Nanobody variants against an actinomycete cupin

Target, a cupin type-2 domain-containing protein from Actinomycetes: MHRQPKDLPTMVFDWGAIKWLVTPGTVGDATSSFGEVAINPGKGHERHEHPDADEVLYVVEGTGRQTVGDAPEFDVVAGDAIWVPRGTLHSTFNTGWKPLRLIATYTPGGEENALRGLPGFVELPAGTDPTWSPDVGRS

Starting binder, a 116-residue nanobody: QLQLVESGGGLVQAGGSLRLSCTASGSAAVMGWFRQGPGKEREFVAYIVVSFGRTYYADSVKGRFTISRDNAKNTLYLQMNSLKSEDTAVYYCVARISGFGSEIVWGKGTRVTVSS

Predicted starting complex, target first:
């Protein structure tokens, strides 16, 4: 099975967007989920957990601030991997001024369906990409 | 509170070069440059991750501008080469202090004018 981002819908949130490239729902025999995450500058995914799936995050581009459980928060940059066991609270904040791009996996797949219930959720059809702008903040 | 002081702006001929400096009074996690041209919105130029030295650029300046930092002097630089008239702007030093959800600190800006 070959997947191209242009052929897939995009989950959009106040903080960013996710394209789920491979999931059990879209590839019938897939046992995990694999998605491309973009977090807008100066935004972050609130602390959350996935009770039934382990998560791996891989930073493709950009820089961020990460929490995992009760451990001290840490900076992440392109090339870093983050292990998030199921049931562990975690969060990712984009500390830069370009989109923070990550790969996210869920093992087993399916936890991504809960994202549709989050505040501000919108799904864009295939071929339409979300826009982003730099965080300009206040002085 | 973190203070940012820019210098190095001025008038330059198209094709020329300038180096901007920004001295910070304290620690930041990320430092960078924004600019605002006449009648335009502020736009991202470049940033550097202080602890790792990793750099990022807007497409419009990639290959022409270089961001760097002298850790000992707590000073950020922007080397601007091959300047074009569209680079005319007030250039602002920016920083984000360490911490989840931290806000941006802005300098007062330094004006760059590129003449043909």
């Amino acid at each position: 099975m070959h997947r191209q981002p242009k052929d897939l819908p995009t989950m959009v949130f106040d903080w960013g967007a996710i394209k789920w490239l491979v999931t059990p729902g879209t590839v019938g025999d897939a046992t995990s989920s694999f998605g491309e995450v973009a977090i807008n500058p100066g935004k972050g995914h609130e602390r959350h957990e996935h009770p039934d799936a382990d998560e791996v995050l891989y930073v493709v581009e950009g820089t961020g601030r990460q929490t995992v459980g009760d451990a001290p928060e840490f900076d992440v940059v392109a090339g870093d991997a983050i292990w998030v066991p199921r049931g562990t609270l975690h969060s990712t904040f984009n500390t830069g001024w370009k989109p923070l791009r990550l790969i996210a996996t869920y093992t087993p797949g399916g936890e991504e369906n809960a994202l549709r219930g989050l505040p501000g959720f919108v799904e864009l059809p295939a071929g339409t990409d979300p826009t982003w702008s730099p965080d300009v903040g206040r002085s | 509170q973190l203070q940012l002081v820019e210098s190095g702006g001025g008038l330059v001929q198209a094709g020329g070069s300038l180096r901007l400096s920004c001295t910070a009074s304290g620690s930041a996690a990320v430092m960078g440059w924004f600019r605002q041209g006449p009648g335009k919105e502020r736009e991202f130029v470049a940033y550097i991750v202080v602890s790792f030295g990793r750099t990022y650029y807007a497409d419009s300046v990639k290959g022409r501008f270089t961001i760097s930092r002298d850790n000992a002097k707590n000073t950020l630089y922007l080397q601007m080469n091959s300047l074009k008239s569209e680079d005319t702007a007030v250039y602002y030093c920016v920083a984000r202090i360490s911490g989840f959800g931290s806000e941006i600190v802005w300098g007062k800006g330094t004006r760059v004018t590129v003449s043909s």

Numbering is sequential along each chain, with no antibody scheme. The site centres on the target loop from Thr95 to Lys98, flanked by strand residues Thr63, Asp75, Val77 and Phe93 and a second loop from Pro134 to Gly137. Nothing is measured in a lab: every structure and every effect is computed. Each trial mutates the baseline, the best design so far.

Q: Binder Gly32 grazes target Trp97, and binder Tyr47 rests on target Thr63, Gly96 and Trp97. Would G32A with Y47L hurt the binder's grip?

A: Yes, predicted binding weakens greatly, and the start remains the baseline. No reliable pose emerges. Leucine may cover less surface than the aromatic ring, or alanine's methyl may crowd target Trp97.

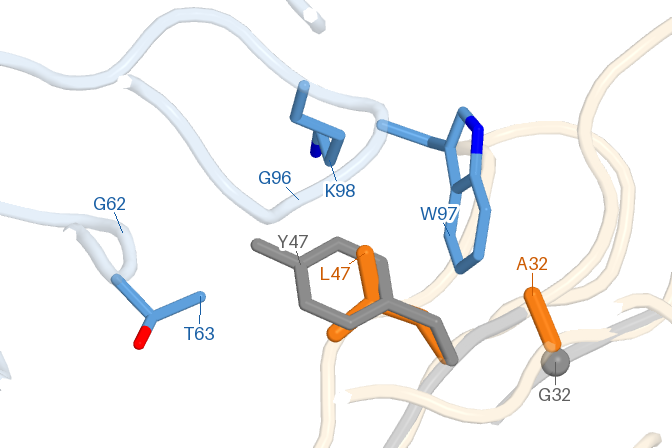
Y47L and G32A overlaid on the baseline pose near target Thr63 and Trp97, with old side chains gray, new ones orange and target residues blue. Throughout, dashed lines are the polar contacts of just the one model drawn; the description keeps to bonds found in a majority of the models.

Q: Binder Tyr47 lies against the central loop, Phe52 against target Asp75 and Val77, and Phe100 against target Arg65 and Ser91 to Phe93, with a backbone hydrogen bond to Glu73. If Y47L, F52M and F100D are introduced, does binding go down?

A: Yes, it is predicted to drop sharply, and the mutations are discarded. The binder cannot be placed with confidence, plausibly because three aromatic contacts go at once.

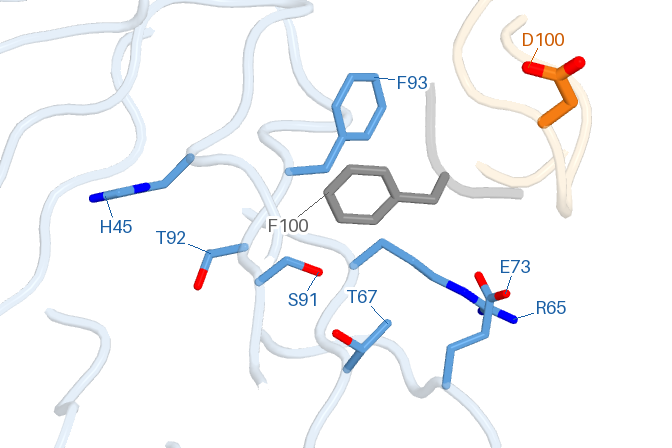
F100D overlaid on the baseline pose near target Arg65, Glu73 and Phe93.

Q: Binder Val49 contacts target Thr63, while binder Met31 and Arg54 brush target Trp97 and Ala78, respectively. Do M31V, V49Q and R54L strengthen or weaken the complex?

A: They greatly weaken the modelled complex, so the baseline stands. The pose is uncertain, but a longer, polar glutamine may fit poorly where valine sits.

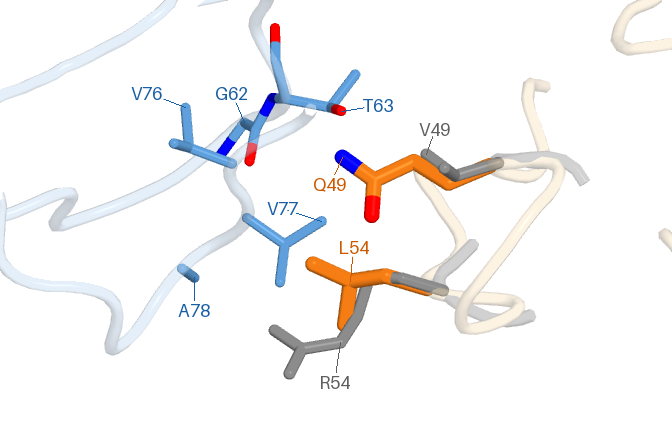
V49Q and R54L overlaid on the baseline pose near target Thr63, Val77 and Ala78.

Q: Binder Val30 sits against target Thr95 and Trp97, and binder Tyr56 touches target Gly62 and hydrogen-bonds to its backbone. Do V30L and Y56G compromise binding?

A: Yes, severely in the prediction, and neither is kept. No dependable structure shows why. Leucine may be too large, or glycine may loosen the binder's backbone.

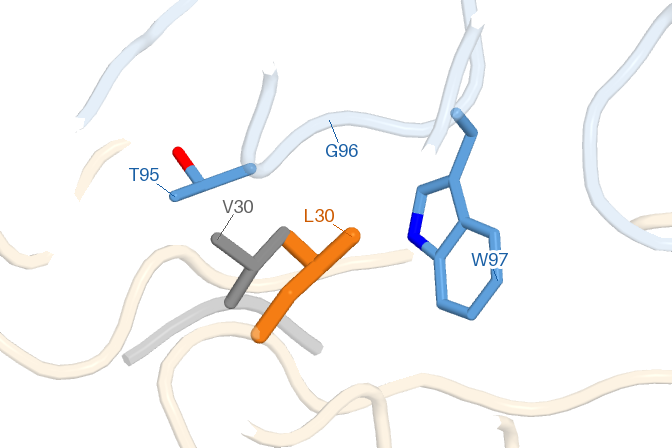
V30L beside target Thr95, Gly96 and Trp97.

Q: Binder Phe52 contacts target Asp75 and Val77, and binder Ile104 contacts target Trp97 and Asp135 to Gly137. Do F52Y and I104Q bring about stronger binding?

A: Yes, stronger binding is predicted, and this becomes the baseline. Tyr52 keeps the old contacts and adds a hydrogen bond to target Asp80, while Gln104 hydrogen-bonds to target Trp97 and Asp135. Binder Val49 and Arg54 now reach target Val77, and binder Ser51 bonds to target Asp75, although packing on target Pro134 and Arg65 is lost. The added polar contacts may explain the gain, but neither mutation is tested alone.

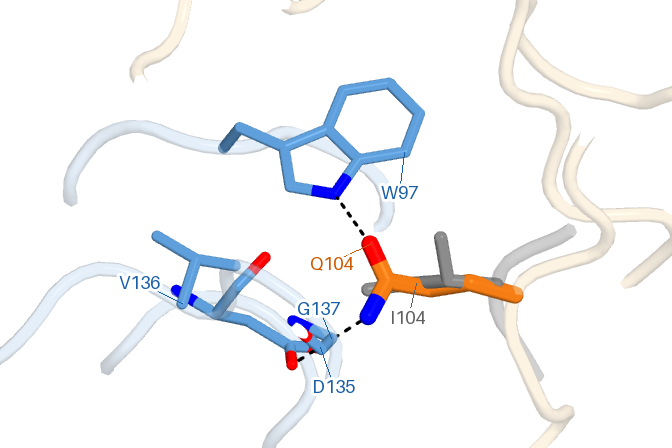
I104Q beside target Trp97 and Asp135.

Q: Binder Ala29 skims target Arg65 and Asp75, Tyr52 meets target Asp75, Val77 and Asp80, and Phe100 now lies on target Thr67, Ser91 and Phe93. Would A29L, Y52H and F100I hurt the grip?

A: No, the predicted grip improves, and all three carry forward. Leu29 packs against target Arg65, His52 keeps only target Val77, and Ile100 makes little contact, while binder Ser102 gains target Phe93. Leucine's longer reach may help, but with so much lost, the contacts do not fully explain the result.

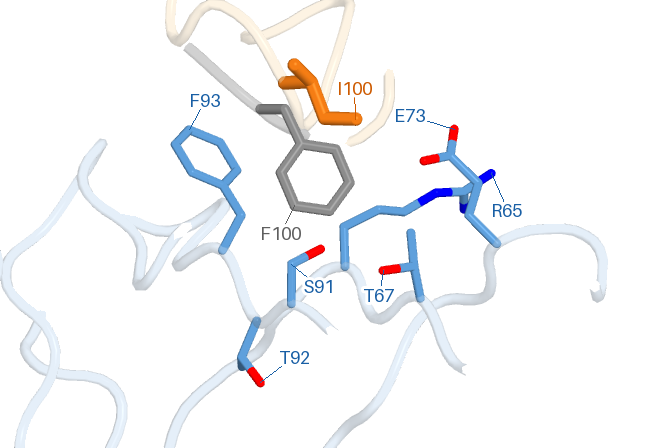
F100I beside target Thr67, Glu73 and Phe93.

Q: Binder Gly32 grazes target Trp97. Binder Arg96 lies against target Phe93, Thr95 and Trp97, hydrogen-bonds to the backbone of Thr95 and Gly96, and forms a salt bridge with Asp135. With G32F and R96L, does binding go down?

A: Yes, computed binding falls steeply, leaving no trustworthy pose, and the baseline stays. Leucine cannot supply arginine's charge or hydrogen bonds, and phenylalanine may lack room.

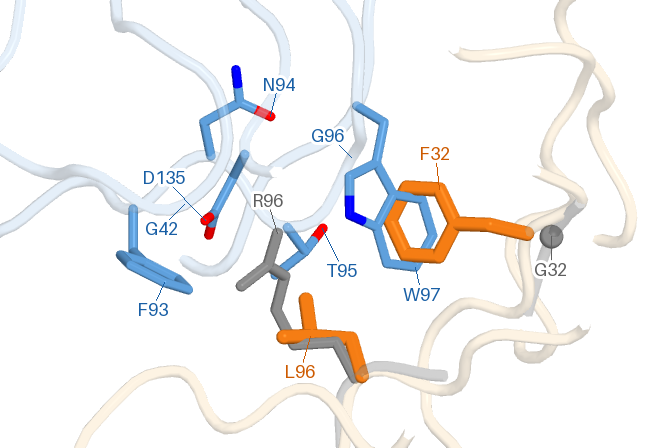
R96L and G32F overlaid on the baseline pose near target Thr95, Trp97 and Asp135.

Q: Binder Val30 contacts target Thr95 and Trp97, Arg54 touches target Val77 and bonds to the Ala78 backbone, and Gly99 skims target Arg65, Phe93 and Thr95. Do V30W, R54Y and G99M strengthen or weaken the complex?

A: They weaken the predicted complex greatly and are dropped. Its geometry is unresolved, though tryptophan could overfill the space beside the central loop.

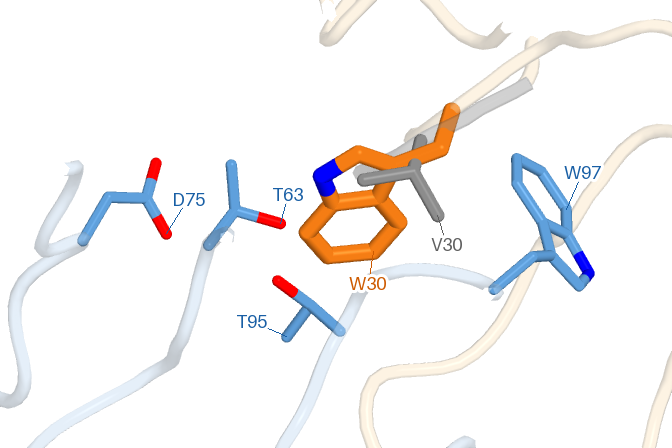
V30W beside target Thr95 and Trp97.

Q: Binder Val30 rests on the central loop, and binder Gln104 hydrogen-bonds to target Trp97 and Asp135. Do V30M and Q104D compromise binding?

A: Yes, a large loss is predicted, with no credible pose, so the baseline holds. The new aspartate may repel target Asp135, and methionine may be too long.

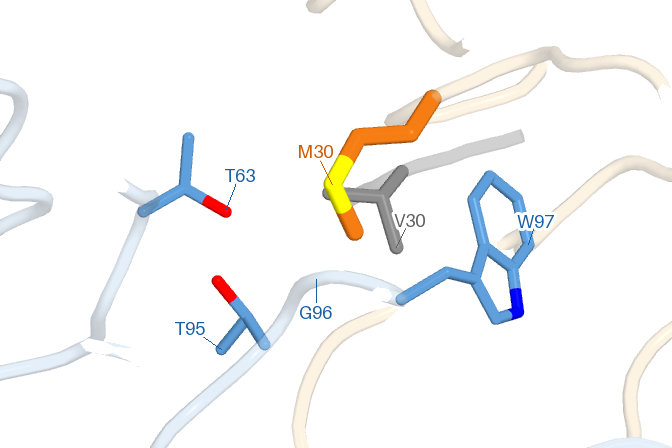
V30M beside target Thr63, Thr95 and Trp97.

Q: Binder Arg96 links the target's central loop to Asp135, while binder Gly99 only brushes target Arg65, Phe93 and Thr95. Do R96Q and G99F bring about stronger binding?

A: No, modelled binding is far weaker, and neither is retained. The contacts are uncertain, but glutamine is shorter and neutral, so it cannot preserve the salt bridge.

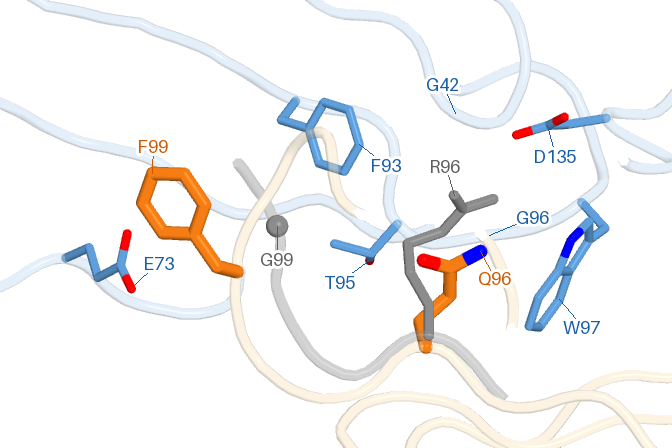
R96Q and G99F overlaid on the baseline pose near target Phe93, Thr95 and Asp135.

Q: Binder Val30 and Arg96 both touch target Thr95 and Trp97, and the arginine pairs with target Asp135. Would V30I and R96S hurt the grip?

A: Yes, the predicted grip is much weaker, and the baseline is unchanged. No clear pose results. Isoleucine adds just one carbon, so losing arginine seems the likelier cause.

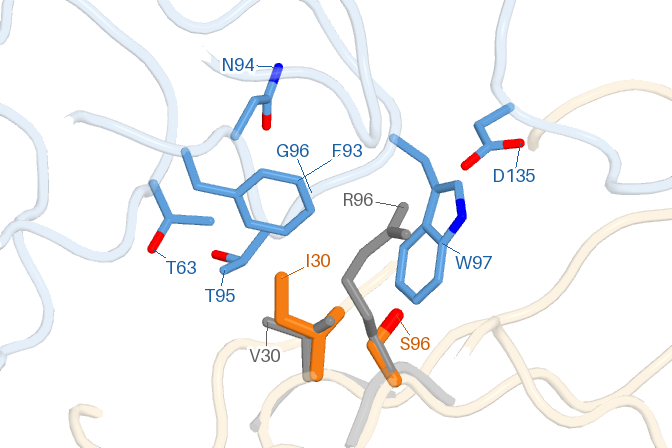
R96S and V30I overlaid on the baseline pose near target Thr95, Trp97 and Asp135.

Q: Binder Arg96 makes both packing and polar contacts around target Thr95, which binder Gly99 hardly reaches. With R96F and G99H, does binding go down?

A: Yes, it drops heavily in the prediction, and both are set aside. The binder has no convincing placement. An aromatic ring probably cannot stand in for arginine's polar bonds.

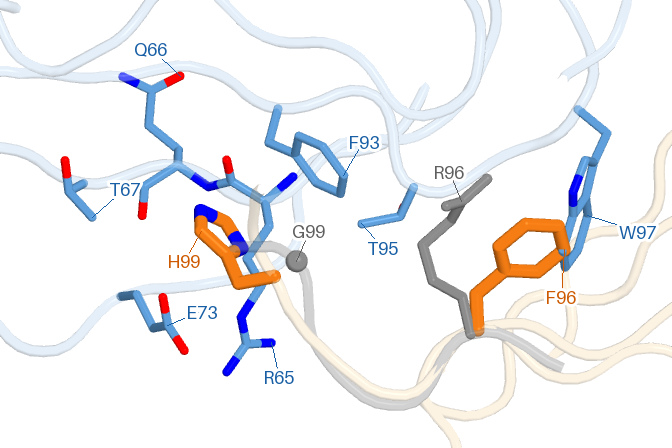
R96F and G99H overlaid on the baseline pose near target Arg65, Phe93 and Trp97.

Q: Binder Met31 lightly touches target Trp97, and binder Tyr56 bonds to the backbone of target Gly62. Do M31R and Y56H strengthen or weaken the complex?

A: They leave the computed complex far weaker, without a reliable pose, and are not kept. Met31 may face the nanobody's core, where a charge would be costly.

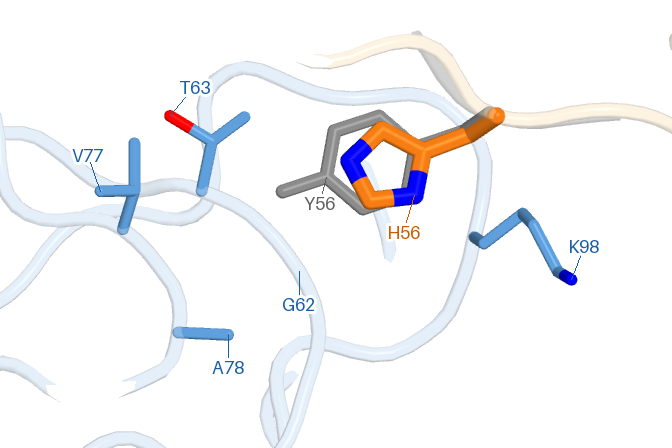
Y56H overlaid on the baseline pose near target Gly62 and Lys98.

Q: Binder Tyr47 covers target Thr63, Gly96 and Trp97, and binder His52 touches target Val77. Do Y47L and H52Y compromise binding?

A: Yes, predicted binding suffers greatly, the pose is uncertain, and the baseline stays. Since an earlier baseline accommodates Tyr52, suspicion falls on Y47L, which accompanies a large loss whenever it appears.

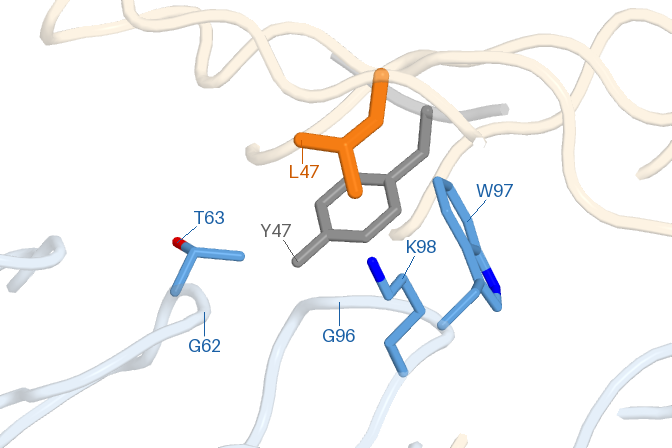
Y47L beside target Thr63, Gly96 and Trp97.

Q: Binder Met31 grazes target Trp97, and binder Gly99 grazes target Arg65, Phe93 and Thr95. Do M31V and G99F bring about stronger binding?

A: No, predicted binding weakens, and neither carries forward. Val31 still only grazes target Trp97. Phe99 settles against target Arg65 and Phe93, but binder Leu29 loses its contact with that arginine, suggesting the two side chains compete for space.

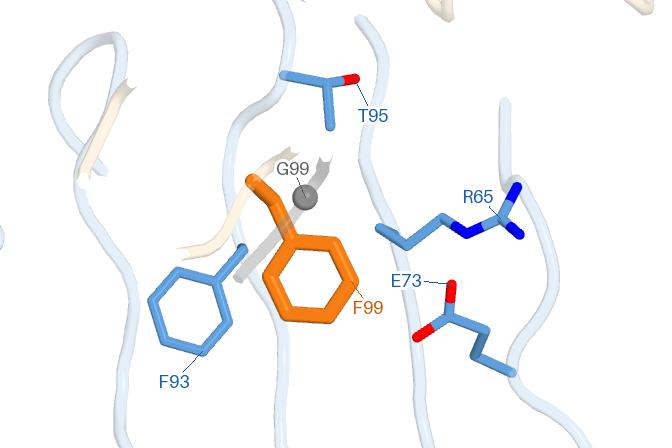
G99F beside target Arg65 and Phe93.

Q: Binder Tyr56 hydrogen-bonds to the backbone of target Gly62, and binder Gln104 to target Trp97 and Asp135. Would Y56S and Q104I hurt the grip?

A: No, the predicted grip improves, giving a new baseline. Ser56 merely brushes target Lys98, the restored Ile104 packs against target Trp97 and Asp135, and binder Ser102 gains a hydrogen bond to that aspartate. Nonpolar cover for the tryptophan may pay off when serine supplies the polar bond, though the two mutations cannot be separated. Tyr56 appears dispensable, which points toward V30L and M31R in the earlier losses without clearing Y56G or Y56H.

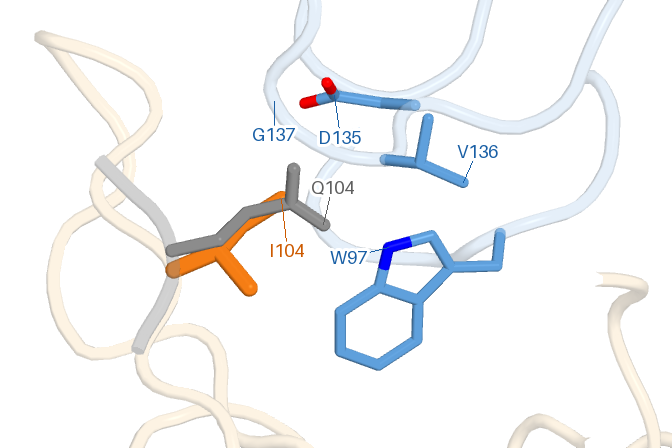
Q104I beside target Trp97 and Asp135.

This variant is the best overall, differing from the start by A29L, F52H, Y56S and F100I. It is predicted to bind far better than the start, with moderate confidence in the modelled interface.

Final binder: QLQLVESGGGLVQAGGSLRLSCTASGSALVMGWFRQGPGKEREFVAYIVVSHGRTSYADSVKGRFTISRDNAKNTLYLQMNSLKSEDTAVYYCVARISGIGSEIVWGKGTRVTVSS

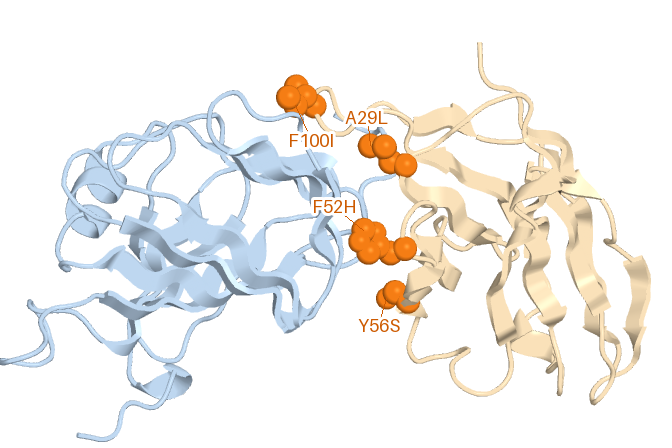
The whole final complex, with the target pale blue, the binder pale orange and side chains that differ from the start as orange spheres.

The predictions favor a binder that surrounds target Trp97 with nonpolar and aromatic side chains: Val30, Phe34, Phe44, Tyr47, Val94 and Ile104, although glutamine also serves at 104. They favor arginine at binder position 96, reaching both the central loop's backbone and target Asp135. At the edges, binder Leu29 covers target Arg65, binder Val49, His52 and Arg54 gather on target Val77, and the small polar Ser51 and Ser102 bond to target Asp75 and Asp135. Aromatic rings appear unnecessary at binder positions 56 and 100.

The predictions disfavor replacing binder Arg96, putting leucine at 47, or enlarging Val30, Gly32 or Gly99, and more tentatively arginine at 31, glutamine at 49 or aspartate at 104. Every trial combines mutations, so each of these preferences remains an inference.